# Nanobody variants against a ribonuclease inhibitor

The target was a ribonuclease inhibitor from Pseudomonadota.

Target sequence: MTKTLTLEGARIRDIASFYAEVNRVFMAGENWTLGESLDAFEDMLHGGYGAIAGREPVRLVWKDLEASRSALGAEATAAQLRAKLQRPDLFDVARIGRQLDAVERGEGPTYFDTILHILAGHPNIELVAA

Starting nanobody, numbered sequentially along the chain: QVQLVETGGGLVQPGGSLRLSCTASGFKFSLIFMNWVRQAPGKGLEWLSRITGDASNIKYADSVKGRFTISRDNAKNTLYLQMNSLQPDDTAVYFCARENALTGPGLRALDSWGQGTQVTVSS

Computed backbone of the complex, before any changes:
Amino acid sequence: MTKTLTLEGARIRDIASFYAEVNRVFMAGENWTLGESLDAFEDMLHGGYGAIAGREPVRLVWKDLEASRSALGAEATAAQLRAKLQRPDLFDVARIGRQLDAVERGEGPTYFDTILHILAGHPNIELVAA
Amino acid sequence: QVQLVETGGGLVQPGGSLRLSCTASGFKFSLIFMNWVRQAPGKGLEWLSRITGDASNIKYADSVKGRFTISRDNAKNTLYLQMNSLQPDDTAVYFCARENALTGPGLRALDSWGQGTQVTVSS
Repeated sequence: MTKTLTLEGARIRDIASFYAEVNRVFMAGENWTLGESLDAFEDMLHGGYGAIAGREPVRLVWKDLEASRSALGAEATAAQLRAKLQRPDLFDVARIGRQLDAVERGEGPTYFDTILHILAGHPNIELVAA
Repeated sequence: QVQLVETGGGLVQPGGSLRLSCTASGFKFSLIFMNWVRQAPGKGLEWLSRITGDASNIKYADSVKGRFTISRDNAKNTLYLQMNSLQPDDTAVYFCARENALTGPGLRALDSWGQGTQVTVSS
């Protein structure tokens, strides 16, 4: 009796629409909206709120996963990193610059790769590409 | 608890081959970029190779390209390094390491390391 949650990858066109889909699937039972950050996403996955209760086993079906990989790929990642470089008061621009250079060389990590890294830290969640 | 354990090191003659293994536990191995790094006696760390979680993208340092092959078996949570045409300059402790995509790229992004396995190439 493993809980199944489904992300509709066809709805994911950029970082903002990724969080819209996350909110639709995980936060439907909450009266507030998850913030658009990887820290918020990871916090949610610990199971203190949203669709996952604690460390229960979850089968996370990601439909059209390759479309999401492309949508959250090098172009989206580079755009976000360039925006961060405009805020040296908030971000370590040397580190962000190295990240941008790697992404522009096609070596990642992309935003999608970072989401996978976060999911990897949650052994109770089985990612299923569909 | 993240753990990485390297095996397969040893003494080999120049021109020989070895296959290193790295068994991972404590995380969803198939979702994580993995790396091989080595450290020769008295030297700094040298990055060797990197493989994406699904093995769709692989990179090598120029020093090992064509001689070393990185691979992974996600069903067994194991990373491999096939080393061919070994030379004395390849003598080092070899480490597998997990990449943290949040701090990405480079040696500074490697947040979990194995204990290392010694490879000695000697005539």

All structures and outcomes below came from computational predictions, and no affinity was measured.

Design 1. With N100T + G104S, the nanobody was predicted to bind the target far worse than the starting template. In CDR3, N100 had hydrogen-bonded to and packed against target H117, while G104 had only grazed target Q99 and P109. The variant could not be placed reliably on the target. Threonine may have been too short to reach H117, or the loop may have needed glycine's flexibility. Neither mutation was kept.

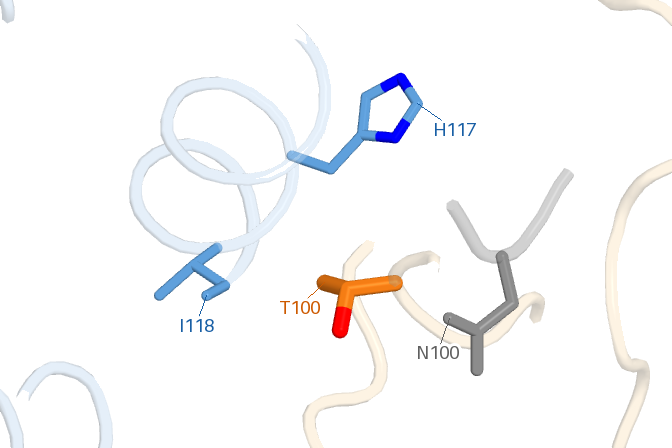
N100T beside target H117 and I118, with the old side chain in gray, the new one in orange and target residues in blue. Each close-up shows one of several predicted models, with close polar atoms joined by dashes; only those that persist from model to model count as bonds in the text.

Design 2. The mutant E99R + A101R was classified as strongly affinity-reducing in the prediction. A101 in CDR3 had nestled against target P109, T114 and H117, whereas E99 had only brushed P109 and H117. No dependable binding pose emerged, plausibly because arginine could not fit the space that held alanine's methyl group, although the charge reversal at 99 may also have mattered. The template was unchanged.

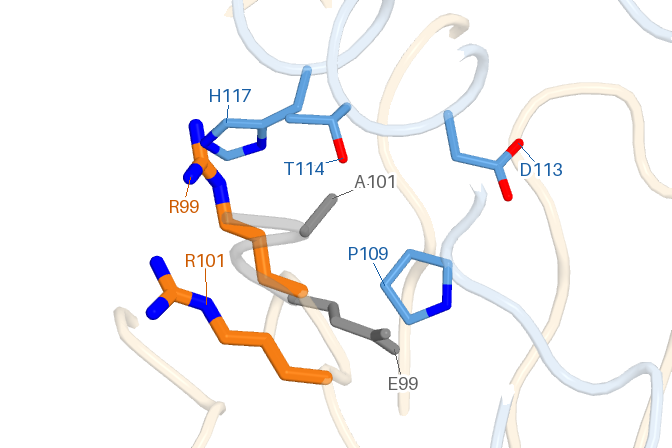
A101R and E99R laid onto the template's pose, with target P109, D113, T114 and H117.

Design 3. For K28T + G53T, predicted binding to the target was far higher. In CDR1, T28 kept the lysine's backbone hydrogen bond and packing with target A120 but gave up its contacts with target P123. In CDR2, T53 lightly touched target R69, where glycine had made no lasting contact, and nearby N57 gained a hydrogen bond to the backbone of target G106. CDR2 may have settled more favorably, but the contacts did not fully explain so large a gain. This design became the template.

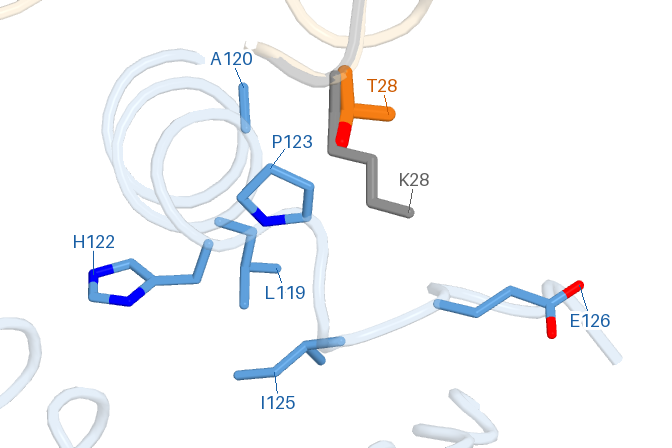
K28T with target L119, A120, H122, P123, I125 and E126.

Design 4. For the N57D + K59L variant, modelled binding deteriorated sharply. In CDR2, N57 had bonded to the backbone of target G106, and K59 had packed against and formed a salt bridge with target E107, despite lying near target R105. The nanobody adopted a different pose in which neither new residue held a contact. Removing a positive charge and adding a negative one probably suited this acidic loop poorly. Both mutations were dropped.

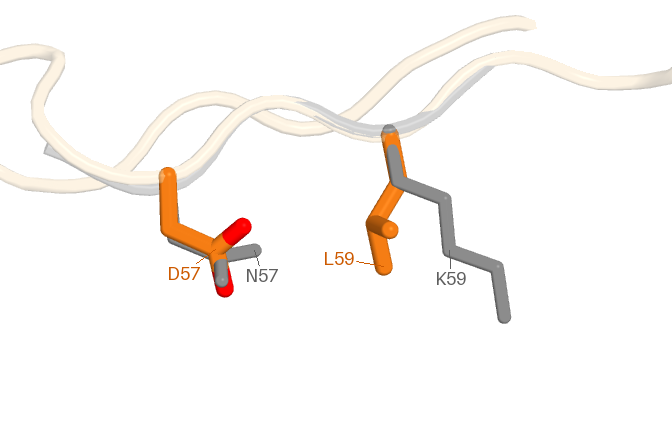
K59L and N57D, with the template laid onto the variant's pose.

Design 5. As for T28L + L31K, the binder ended up with far worse predicted binding. In CDR1, T28 had held target A120, and L31 had rested on target L116, L119 and A120. The variant had no convincing placement. A charged lysine on that hydrophobic patch was a likely cause, though it was not tested apart from T28L. The template stayed as it was.

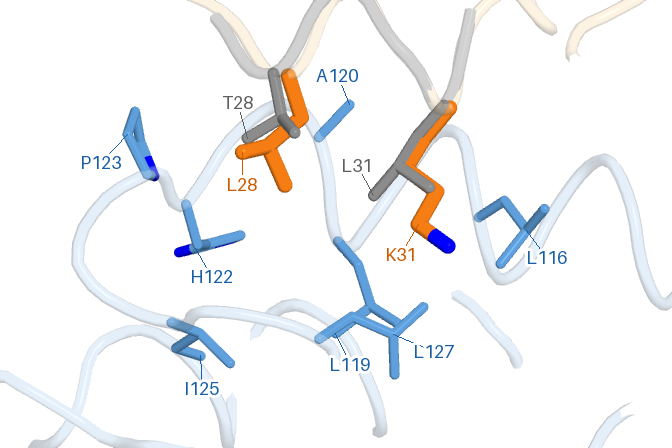
L31K and T28L laid onto the template's pose, with target L116, L119, A120, P123 and their neighbors.

Design 6. The T53D + G104D variant was predicted to bind the target far worse. T53 had only skimmed target R69, and G104 target Q99 and P109. In a changed pose, D53 formed a salt bridge with target R98, while D104 packed against target D39 and made a backbone hydrogen bond to it, bringing like charges together. The added acids may have been incompatible with the earlier arrangement, and neither was kept.

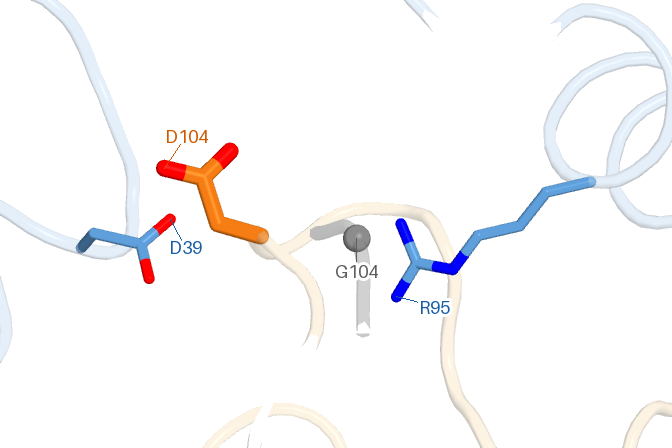
G104D with target D39 and R95, the template laid onto the variant's pose.

Design 7. The mutant N100H + R108D received a computed classification of affinity-reducing. In CDR3, D108 replaced a like-charge approach to target R98 with a salt bridge, but H100 lost asparagine's hydrogen bond to target H117 and scarcely reached it. Binder F33 gained packing on H117, while binder L102 lost it and A101 came away from target P109 and T114. Disruption around position 100 seemingly outweighed the better charge pairing. The template was retained.

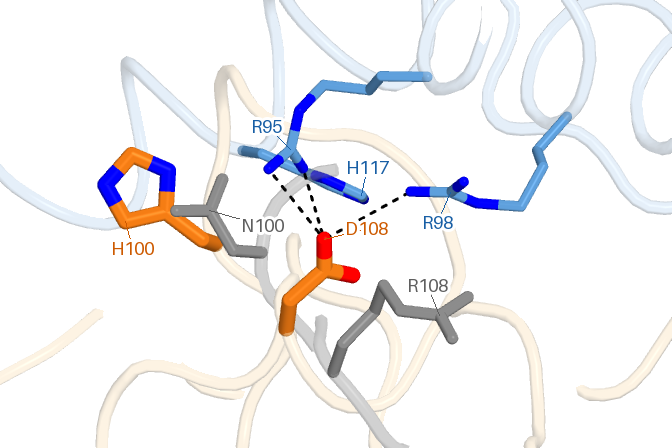
R108D and N100H with target R95, R98 and H117.

Design 8. For R98I + A101L, expected binding was far lower. The binder's own R98 had made no stable target contact, while A101 had fitted against target P109, T114 and H117. No trustworthy complex was obtained. As in design 2, a larger residue at 101 may have crowded the site, this time without a charge, although losing binder R98 could also have altered the shape of CDR3. Neither mutation was carried forward.

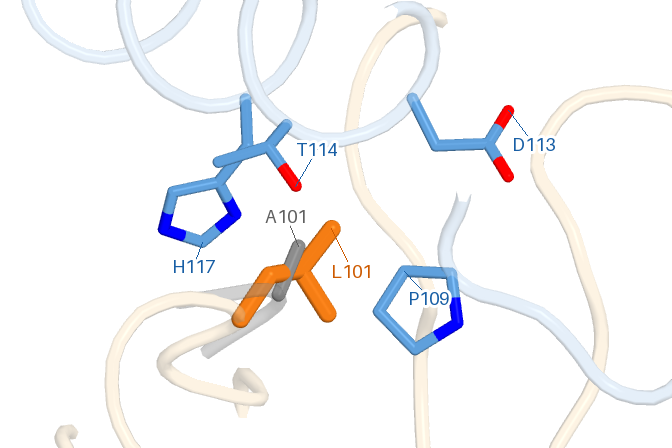
A101L with target P109, D113, T114 and H117.

Design 9. For the T52Q + R108Y variant, predicted binding improved. T52 in CDR2 had made no consistent contact, but the longer Q52 hydrogen-bonded to the backbone of target E107. Y108 still packed against target R98 and exchanged arginine's like-charge pairing for a hydrogen bond. The extra reach, the relief of repulsion or both could have accounted for the gain. This design became the template.

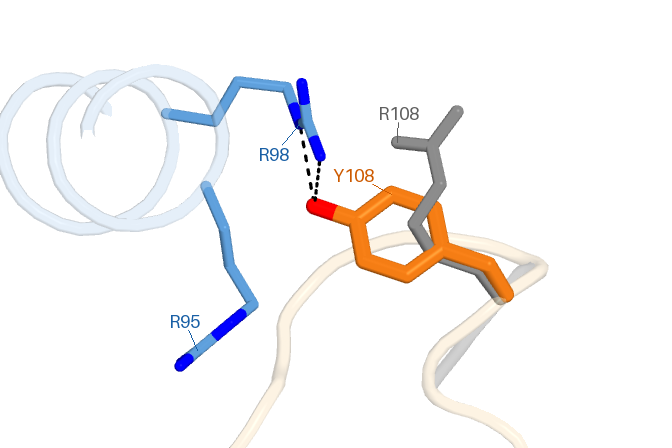
R108Y with target R95 and R98.

Design 10. As for T28A + Q52R, the binder ended up binding far worse in the model. T28 had contacted target A120 through packing and a backbone hydrogen bond, and Q52 had bonded to the backbone of target E107. The variant's pose was too uncertain to interpret. Alanine can still make backbone bonds, so the bulky, charged arginine was perhaps the likelier cause, but the mutations were not separated. Both were discarded.

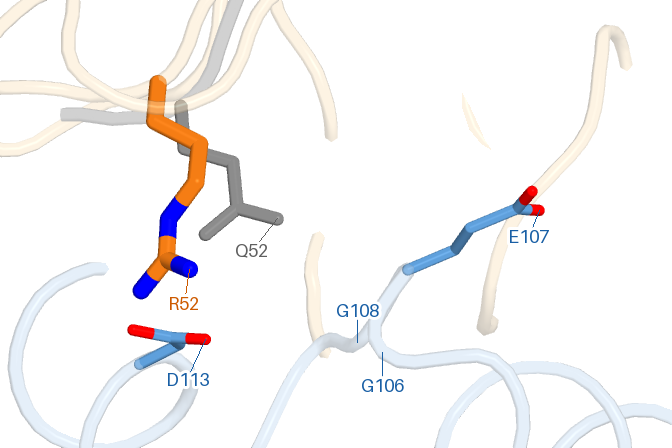
Q52R with target G106, E107, G108 and D113.

Design 11. With R50Y + A101N, the nanobody was expected to bind far worse. R50 in CDR2 had hydrogen-bonded to the backbone of target E107, and A101 had lain against target P109, T114 and H117. No reliable pose was found. Tyrosine may have been unable to reproduce arginine's bond, and even asparagine may have been too large at 101. The template did not change.

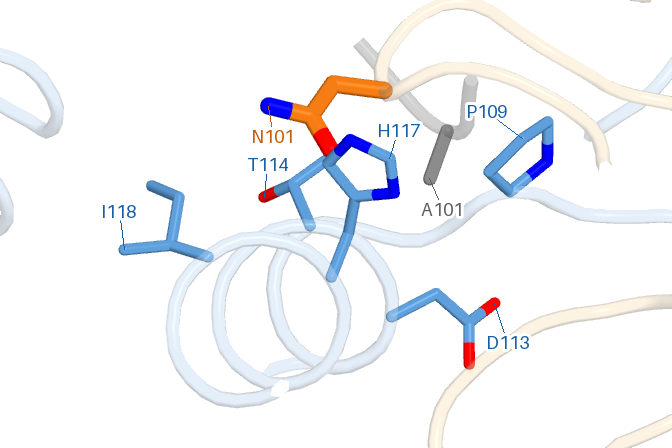
A101N laid onto the template's pose, with target P109, D113, T114, H117 and I118.

Design 12. The mutant T103L + Y108D was classified as affinity-enhancing in the prediction. In CDR3, T103 had only grazed target R95 and Q99, whereas L103 made backbone hydrogen bonds to both and packed against R95. D108 traded tyrosine's hydrogen bond and packing with target R98 for salt bridges to R95 and R98. Both changes appeared to suit this basic helix, which also supported the idea that N100H had caused the loss in design 7. This design became the template.

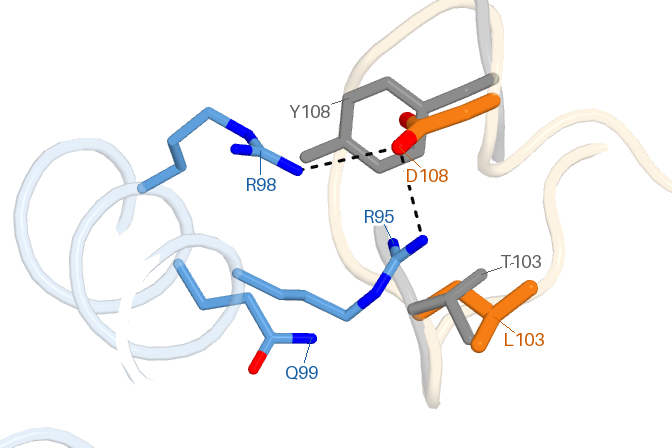
T103L and Y108D with target R95, R98 and Q99.

Design 13. For E99D + D108Q, computed binding was far lower. Neutral Q108 lost the salt bridges to target R95 and R98. D99 gained a backbone hydrogen bond to target H117, which E99 had only brushed, but binder L102 and L103 lost their backbone bonds to target Q99, and binder F33 left target P109. The missing charge and a shift of CDR3 may both have contributed. Neither mutation was kept.

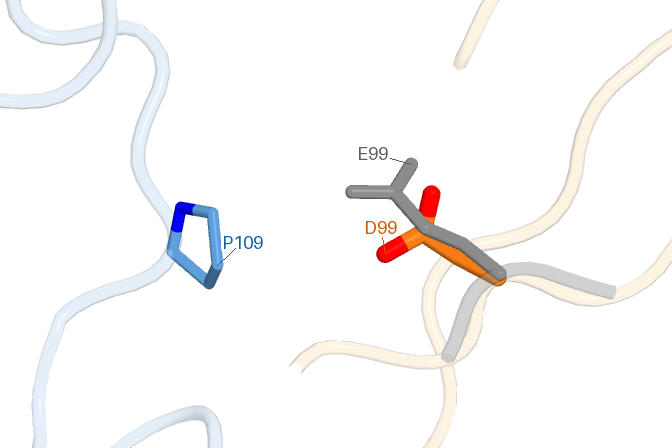
E99D with target P109.

Design 14. For the L31V + L102T variant, predicted binding deteriorated greatly. L31 had covered target L116, L119, A120 and L127, but the shorter valine reached only L116. T102 kept the backbone bond to target Q99 and the packing on T114, but leaned on target I118 in place of H117. Reduced hydrophobic coverage at one or both positions probably explained the loss. The template was retained.

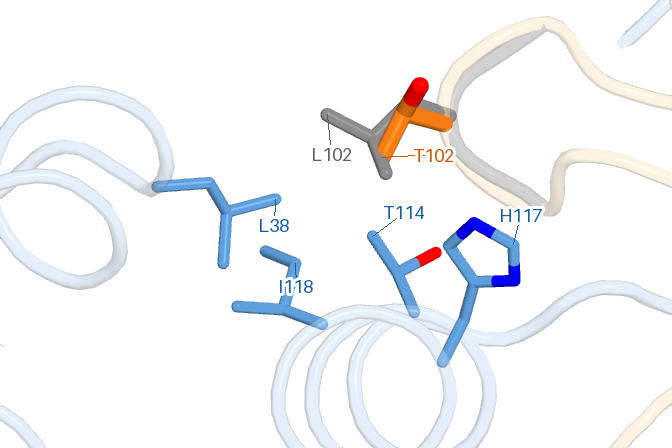
L102T with target L38, T114, H117 and I118.

Design 15. As for N100T + A101H, the binder ended up with far weaker modelled binding. T100 lost the hydrogen bond to target H117 and hardly touched it. H101 kept alanine's packing partners and added hydrogen bonds with target D113 and T114, yet binder L102 slipped off H117 and L103 lost its backbone bond to target Q99. The new bonds apparently could not make up for a disturbed loop. Both mutations were dropped.

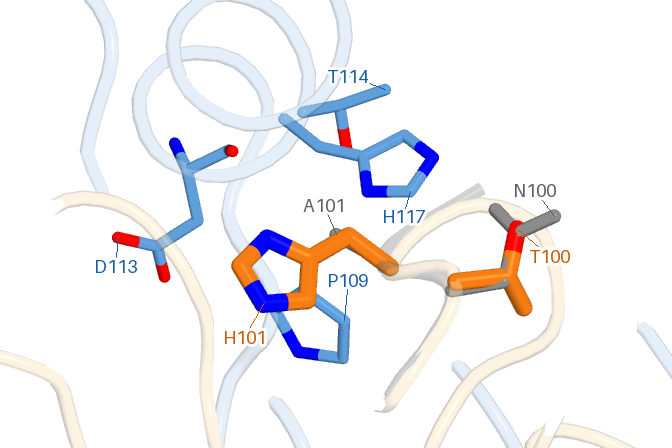
A101H and N100T with target P109, D113, T114 and H117.

Design 12 was the best overall and was predicted to bind far better than the starting nanobody. Relative to the start, it carried K28T + T52Q + G53T + T103L + R108D.

Final sequence: QVQLVETGGGLVQPGGSLRLSCTASGFTFSLIFMNWVRQAPGKGLEWLSRIQTDASNIKYADSVKGRFTISRDNAKNTLYLQMNSLQPDDTAVYFCARENALLGPGLDALDSWGQGTQVTVSS

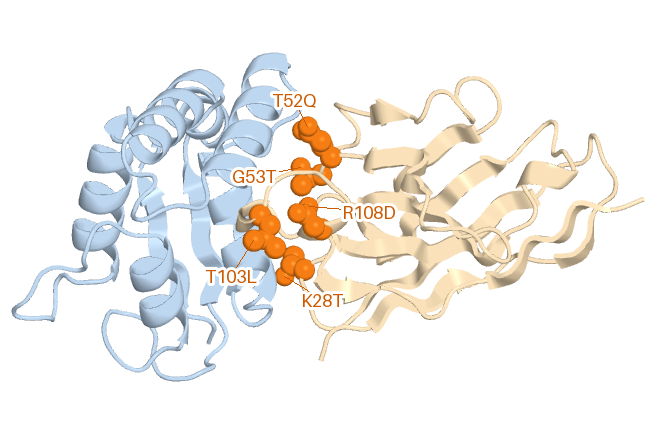
The whole final complex, with the target in pale blue, the binder in pale orange and side chains that differ from the start as orange spheres.

The predictions favored a binder that engaged this target with all three CDRs. In CDR1, they favored a full-length leucine at 31 over target L116, L119, A120 and L127. It was supported by the backbone bond from T28 to target A120, by I32 on target H117 and A120, and by F33 on target P109 and D113. In CDR2, they favored hydrogen-bond donors and positive charge, with R50, N57 and K59 facing target G106 and E107. Q52 and T53 arrived in improved designs but held no firm contact in the final model.

In CDR3, the predictions favored asparagine at 100 for target H117, a small alanine at 101, and leucines at 102 and 103 that packed on the target helices while their backbones bonded to target Q99. P105 rested on target A102 and P109, and an acid at 108 complemented target R95 and R98. Designs fared worse when they enlarged A101, replaced N100 or G104, shortened the leucines at 31 and 102, put a charge at 31, or removed the CDR2 contacts or the acid at 108. Because mutations always came in pairs, each single-position preference remained an inference.